# Nanobody design against a Pedobacter response regulator

Target, a response regulator from Pedobacter: MNKRILTIEDDPDILAILEIVFQEEGFEFISNSKGMTADEITLVHPDLVLLDVRIFGFEKTGAQICKELKQNAETRNLPIILLSAEQNLAQLAEACGADHYINKPFDIDDVVKVVNQFAS

Starting nanobody (both chains are numbered sequentially): QVQLQESGGGLVQPGGSLRLSCAASGSSGILYVMGWYRQDPGKGRELVALITRRGKQYYAGSVKGRFTISRDNAKNTVYLEMSSLKPEDTAVYYCNANPRRYGGRIERFWGQGTQVTVSS

Predicted complex (target, then binder):
Amino acid sequence: MNKRILTIEDDPDILAILEIVFQEEGFEFISNSKGMTADEITLVHPDLVLLDVRIFGFEKTGAQICKELKQNAETRNLPIILLSAEQNLAQLAEACGADHYINKPFDIDDVVKVVNQFAS
Amino acid sequence: QVQLQESGGGLVQPGGSLRLSCAASGSSGILYVMGWYRQDPGKGRELVALITRRGKQYYAGSVKGRFTISRDNAKNTVYLEMSSLKPEDTAVYYCNANPRRYGGRIERFWGQGTQVTVSS
């Protein structure tokens, strides 16, 4: 049974690379480039969410979405990893309850290690 | 069907350099991601580097700073410039190409491999 990774990210190059890399690790890859509400994420039933903080054109930041998911009993235990170029990413992750964070730019090895750690 | 032909492998001394090339033929579509993998006997294939059609480069940590991936979209060719080679870089190097993803799994095409040997 393949674990399901949902990636919310608007950079098509990042999505293309992550799709290849996560499928090689045996994950099911699902992506969204426009942004998703907490309710929409819940309907996907992911085993882990990679979430950009800045989602162009969307009503909420990734940190806000993460906080909503962590405050809901149904999704509180869902691993959420922030993926962003934000200068204060560590503080944002702590404040919203994210399980980990990855700064852009990133090494492929680091992303694979983090996802394997939290999706297992 | 896409056919991938690697070239440029060989025997080099530690600290030496090689340039691998991989030309794609038979393609009727866009090769969105191209890359290089390597394999030691008895182990699975290890990702080395990926490059998107737009030229965004991603590397495994073990080769970052020593290897450079590039591509020529007009020739559907991907290159790997390998420098500061170490005995642990000894492997069969495989070219990989992925067509543009649409609604599902990425179809992957592989070359036959080219041997790189770094003698200590």

All structures and binding changes here are computed predictions, not measurements.

## CDR2 and CDR3 at the acidic residues

The variant combining Arg54Tyr and Tyr59His in CDR2 is predicted to reduce binding relative to the starting design, which remains the current lead. Arg54 forms a salt bridge with the target's Asp13, while Tyr59 only grazes the target's Ile108. Tyrosine cannot supply that charge, but the variant has no reliable modelled pose, and the two effects cannot be separated.

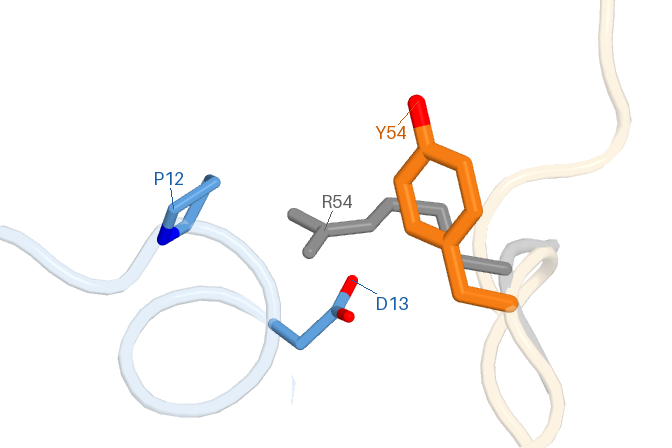
Arg54Tyr beside target Pro12 and Asp13, with the old side chain gray, the new one orange and the target's residues blue. The close-ups each come from a single predicted structure, whose polar contacts are dashed; a bond that most other predictions lack is treated as absent in the text.

The Arg54Trp variant is predicted to bind less strongly. A bulky, neutral ring takes the place of the charge facing the target's Asp13. It may suit this polar spot poorly, though the pose is too uncertain to tell.

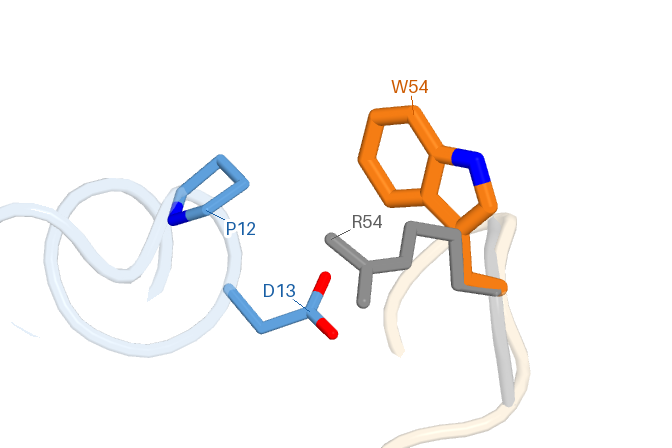
Arg54Trp, laid onto the earlier design's pose, near target Pro12 and Asp13.

Variant Arg54Met behaves as a compromised binder in the prediction. Methionine is long and flexible like arginine but offers no hydrogen-bond donor to the target's Asp13. Again the binder finds no dependable placement.

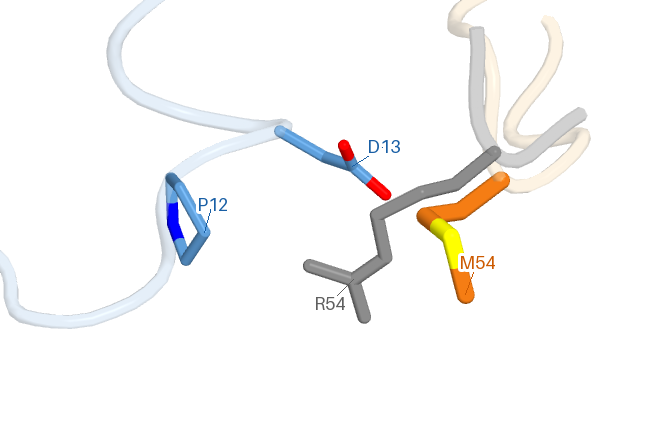
Arg54Met near target Pro12 and Asp13.

Arg108Gly, in CDR3, is expected to weaken the complex. The binder's Arg108 packs against the target's Glu24 and forms a salt bridge with it. Glycine can do neither and makes the backbone more flexible, either of which could explain the poorly defined pose.

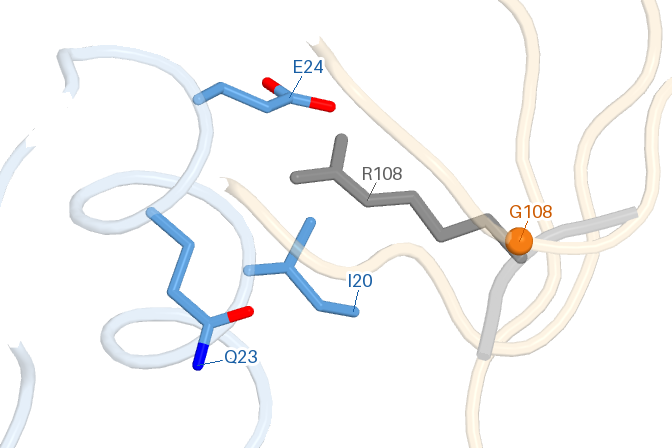
Arg108Gly, laid onto the earlier design's pose, near target Ile20, Gln23 and Glu24.

## CDR2 along the target helix

With Leu50Met and Thr52Leu together, the modelled grip on the target loosens. Both original CDR2 residues rest on the target's Ile17, and Thr52 also hydrogen-bonds to the target's Asp13. Leucine lacks the hydroxyl for that bond, but the pose is unresolved and either replacement could be responsible.

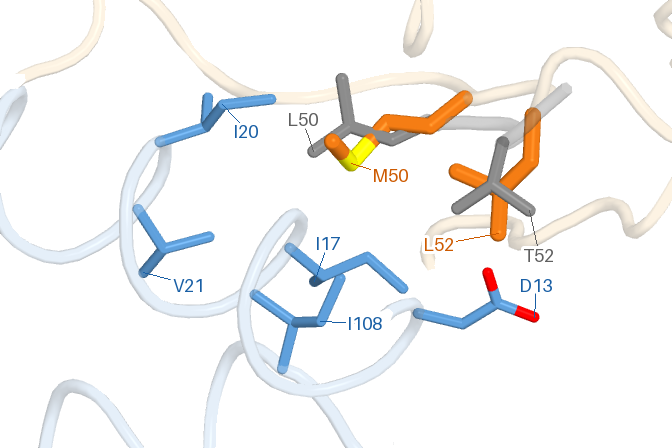
Leu50Met and Thr52Leu with target Asp13, Ile17, Ile20, Val21 and Ile108.

Leu50Ile alone is predicted to reduce binding. Isoleucine is just as hydrophobic as leucine but branches nearer the backbone. No trustworthy pose emerges, so it is only an inference that the fit against the target's Ile17 depends on shape.

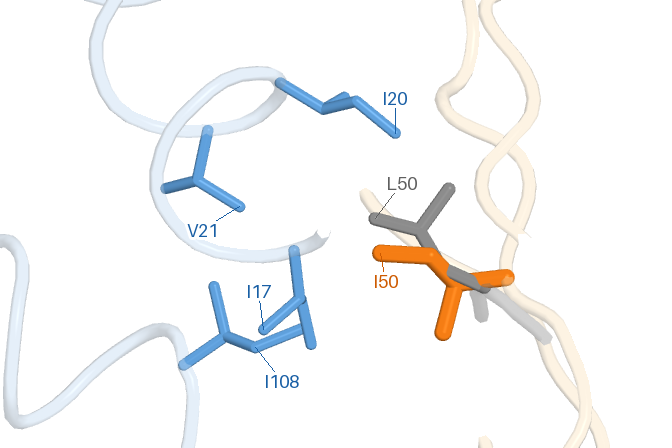
Leu50Ile with target Ile17, Ile20, Val21 and Ile108.

The Thr52Arg variant is computed to bind less strongly. Arginine could in principle pair with the target's Asp13, but it may be too long for the space threonine fills between that residue and Ile17. The model does not settle on an arrangement.

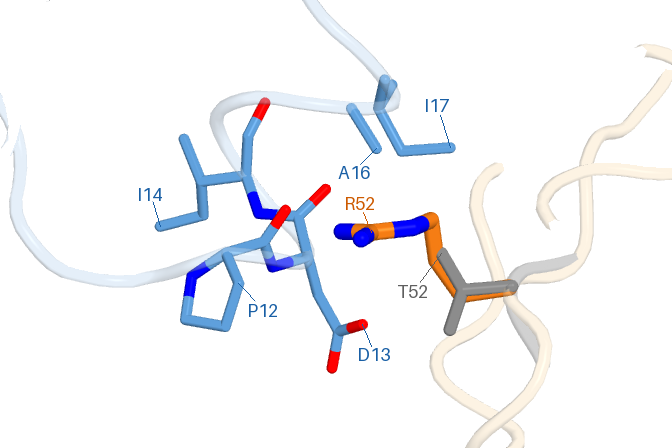
Thr52Arg, laid onto the earlier design's pose, near target Asp13, Ala16 and Ile17.

## Around the target's Asp13

Variant Arg54His behaves as a greatly improved binder in the model and becomes the current lead. His54 still packs against the target's Asp13, with a hydrogen bond in place of the salt bridge, and Tyr32 in CDR1 gains a hydrogen bond to the same aspartate. A salt bridge is thus apparently optional here. A compact polar ring may serve where the larger rings and methionine do not.

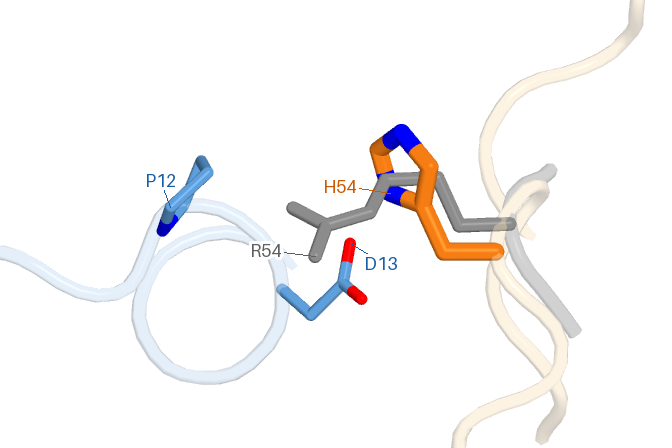
Arg54His beside target Pro12 and Asp13.

Lys56Arg, in CDR2, is expected to leave the complex essentially unchanged, and is not carried forward. Arginine keeps lysine's packing against the target's Asp13 and adds a salt bridge to the target's Asp11. Exposed ion pairs often gain little because water competes for both partners, which may apply here.

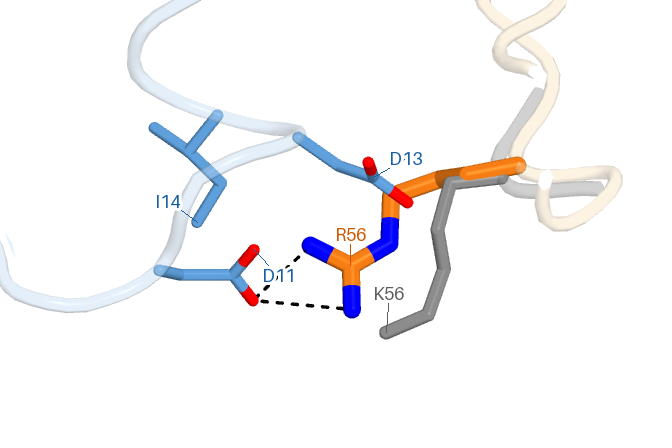
Lys56Arg with target Asp11, Asp13 and Ile14.

With His54Arg and the CDR3 replacement Tyr102Arg, the predicted grip tightens greatly, making this the current lead. Arg54 recovers its salt bridge to the target's Asp13 and also touches Pro12. The binder's Tyr58 gains packing against target Asp13 and Ile14, its Tyr32 switches hydrogen-bond partner from target Asp13 to Glu19, and its Ile106 loses touch with target Gln23.

Because position 54 has reverted, this variant differs from the starting design only by Tyr102Arg, which therefore accounts for the gain over the start. Neither residue at 102 contacts the target steadily, so the contacts do not show why. A change in loop shape or attraction to the acidic surface is possible.

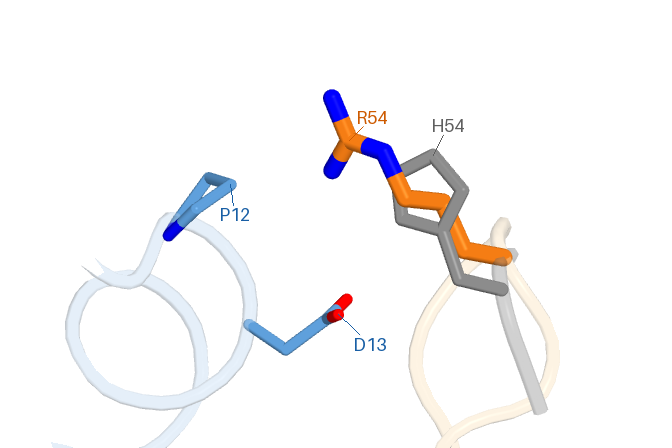
His54Arg beside target Pro12 and Asp13.

## The hydrophobic patch and nearby loops

Tyr58Phe, in CDR2, is predicted to improve binding and joins the current lead. The ring keeps its contacts with the target's Asp13, Ile14, Ile17 and Phe106 and also reaches Ile108, although the binder's Tyr32 loses its hydrogen bond to target Glu19. This mostly nonpolar patch plausibly prefers a ring with no hydroxyl to bury.

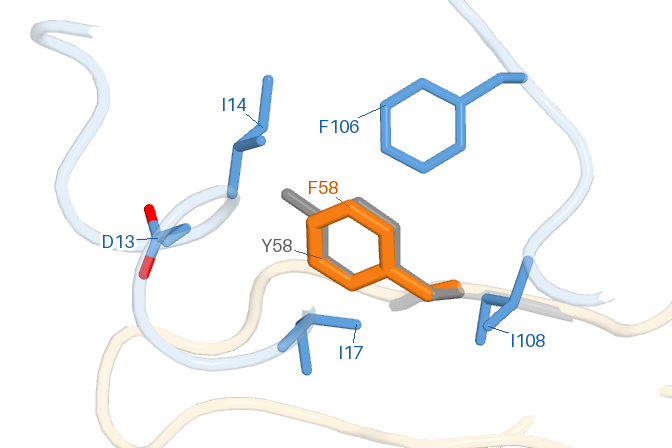
Tyr58Phe among target Asp13, Ile14, Ile17, Phe106 and Ile108.

The Leu50Arg variant is predicted to bind far less strongly. Arginine still touches the target's Ile108 and forms a salt bridge with Glu24, but gives up the packing on Ile17. The binder's framework Tyr37 also stops packing against that glutamate. Neither the new ion pair nor new contacts from binder Tyr32 and Ile106 to target Ile20 seem to repay placing a charge in a hydrophobic site.

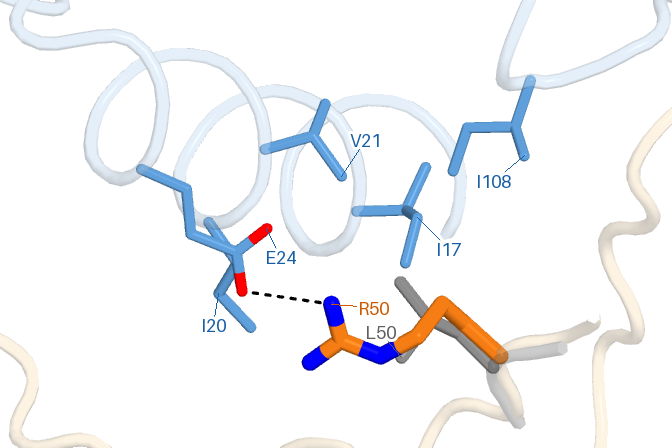
Leu50Arg with target Ile17, Ile20, Val21, Glu24 and Ile108.

Variant Pro99Arg, altered in CDR3, behaves as an improved binder in the prediction and becomes the current lead. Neither side chain makes a lasting target contact. In CDR1, however, Tyr32 regains its hydrogen bond to the target's Glu19 and packs against Ile20, while Val33 reaches the target's Ala16. The effect looks indirect: removing proline may let the loops settle differently, or the added charge may help.

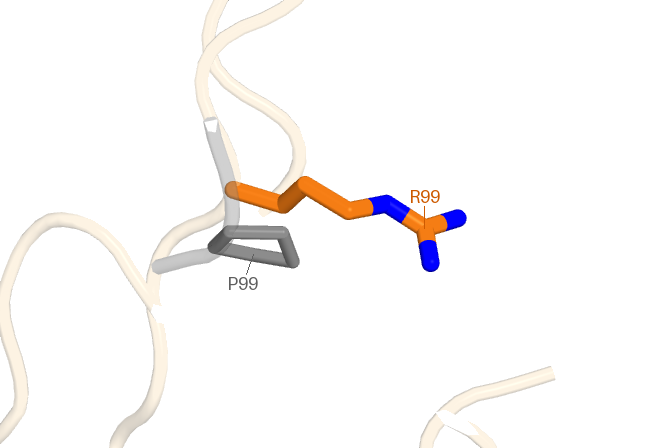
Pro99Arg, with no target residue close enough to be drawn.

Leu50Met combined with Phe58Asn is expected to weaken the complex severely. Met50 extends from the target's Ile17 to Ile20 and Val21. Asn58 touches target Ile17 and Ile108 and hydrogen-bonds to the latter's backbone, but leaves Asp13, Ile14 and Phe106. The binder's Val33 also loses target Ile17. Losing the ring is a plausible cause, though this pair does not isolate it.

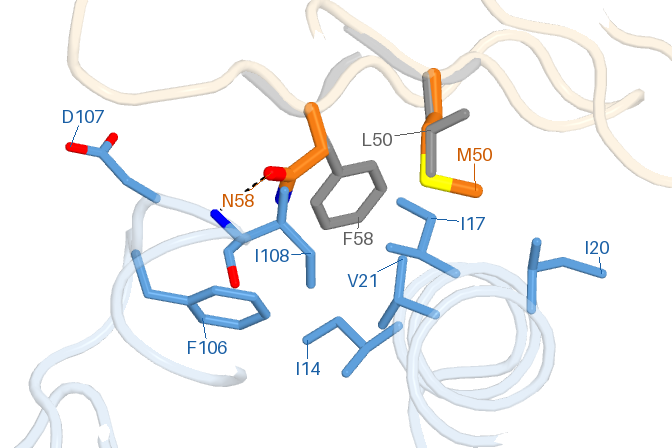
Leu50Met and Phe58Asn with target Ile14, Ile17, Ile20, Val21, Phe106 and Ile108.

The modelled grip of the Phe58Pro variant loosens sharply. Proline reaches only the target's Ile17 and Ile108, and the binder's Val33 again slips off Ile17. Its Lys56 gains a salt bridge to target Asp11 and packing on Ile14, without making up the loss. Proline is probably too small to cover the patch, and it may also distort the strand.

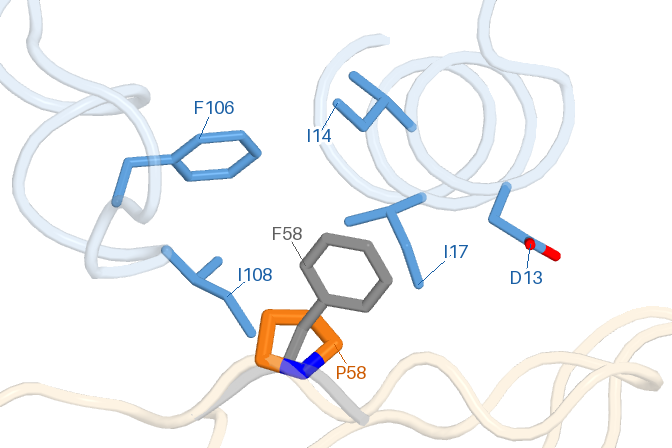
Phe58Pro with target Asp13, Ile14, Ile17, Phe106 and Ile108.

## CDR1 and CDR2 across the helix and loop

Thr52Asn is predicted to reduce binding greatly. Asparagine keeps the hydrogen bond to the target's Asp13 but loses threonine's packing against Asp13 and Ile17, and the binder's Val33 parts from target Ala16. The bond alone appears insufficient. Threonine provides both a hydroxyl and a methyl group in very little space.

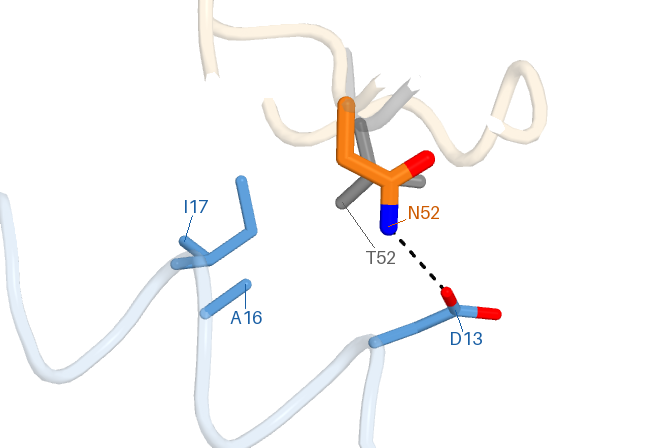
Thr52Asn with target Asp13, Ala16 and Ile17.

The variant with Tyr32Asn and Val33Ile in CDR1 is expected to bind less strongly. Tyr32 lies across the target's Ala16, Glu19 and Ile20 and hydrogen-bonds to Glu19, whereas asparagine merely brushes Ala16. Ile33 retains valine's contacts with target Ala16, Ile17 and Ile20. The binder's Arg100 stops packing on target Glu19, while its Lys56 gains a salt bridge to target Asp11. The contacts point toward position 32, but neither replacement is tested alone.

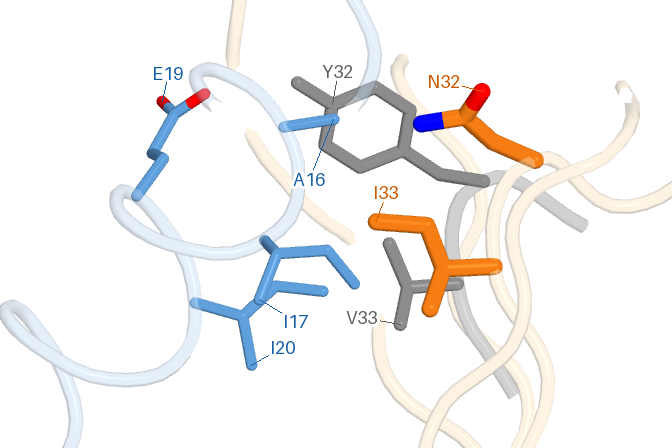
Tyr32Asn and Val33Ile with target Ala16, Ile17, Glu19 and Ile20.

Variant Tyr59Trp behaves in the model as a binder equivalent to the current lead, so tyrosine stays. Both residues make the same backbone-to-backbone hydrogen bond with the target's Ile108. That bond does not use the side chain, which likely explains the tolerance.

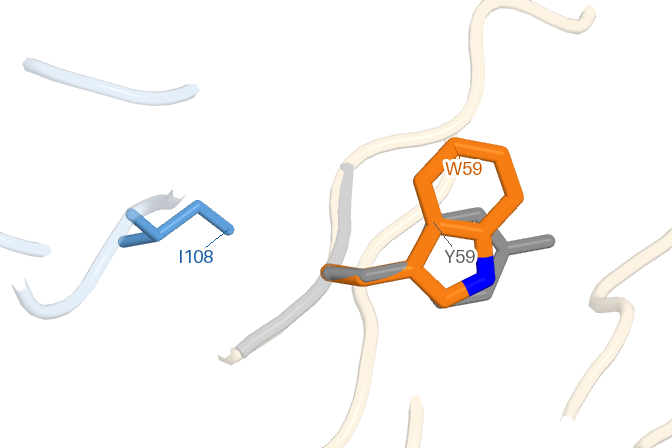
Tyr59Trp beside target Ile108.

Phe58Trp is expected to weaken the complex substantially. Tryptophan packs against the target's Ile14, Ile17, Phe106 and Ile108 but loses Asp13, and the binder's Val33 once more loses target Ile17. The larger ring may hold the neighboring surfaces apart, suggesting that size matters as well as aromatic character.

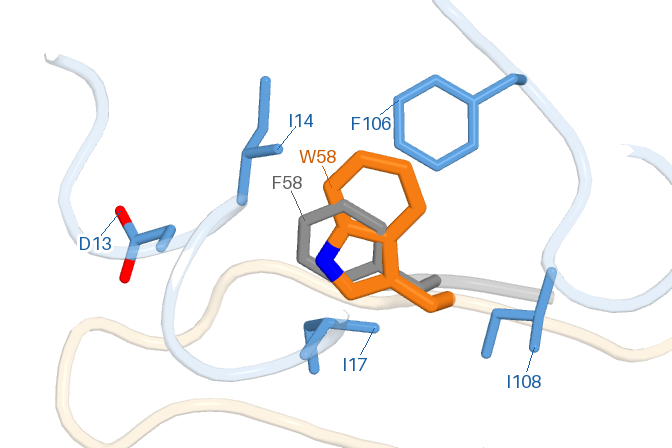
Phe58Trp with target Asp13, Ile14, Ile17, Phe106 and Ile108.

## What the target wants

The best design carries Tyr58Phe, Pro99Arg and Tyr102Arg. It has a confidently modelled interface and is predicted to bind far more strongly than the starting nanobody.

Final sequence: QVQLQESGGGLVQPGGSLRLSCAASGSSGILYVMGWYRQDPGKGRELVALITRRGKQFYAGSVKGRFTISRDNAKNTVYLEMSSLKPEDTAVYYCNANRRRRGGRIERFWGQGTQVTVSS

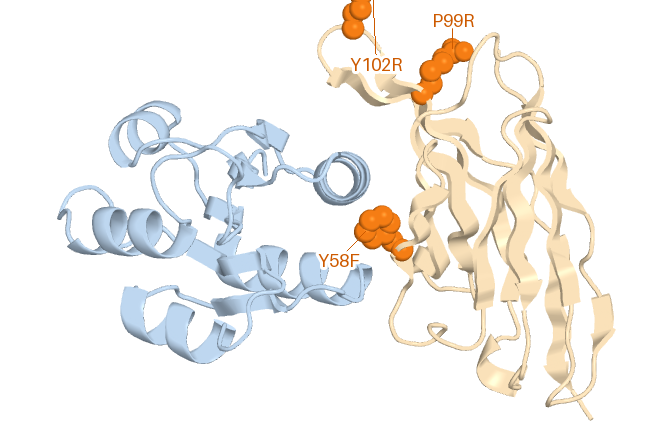
The final complex, with the target pale blue, the binder pale orange and the side chains that differ from the start as orange spheres.

The predictions favor closely fitted hydrophobic side chains over the target's Ile14, Ile17, Ile20 and Phe106. On the binder, that means phenylalanine at 58 and leucine at 50, with Tyr32 and Val33 lying along the helix. Position 52 favors threonine, which both packs and hydrogen-bonds.

The surrounding acidic residues favor positive or hydrogen-bonding partners. Binder Arg54 meets target Asp13, where histidine also does well, and binder Arg108 and Tyr37 meet target Glu24. Binder Tyr32 and Arg100 engage target Glu19, and binder Lys64 pairs with target Asp107, though Tyr37, Lys64 and Arg100 are never varied. Arginines at binder positions 99 and 102 are favored despite making no steady contact, while 56 and 59 tolerate the conservative replacements tried.

The predictions argue against proline or tryptophan at binder position 58, isoleucine or arginine at 50, arginine or asparagine at 52, tryptophan or methionine at 54, and glycine at 108. Above all, they disfavor trading packing on the target's Ile17 and its neighbors for an extra salt bridge or hydrogen bond.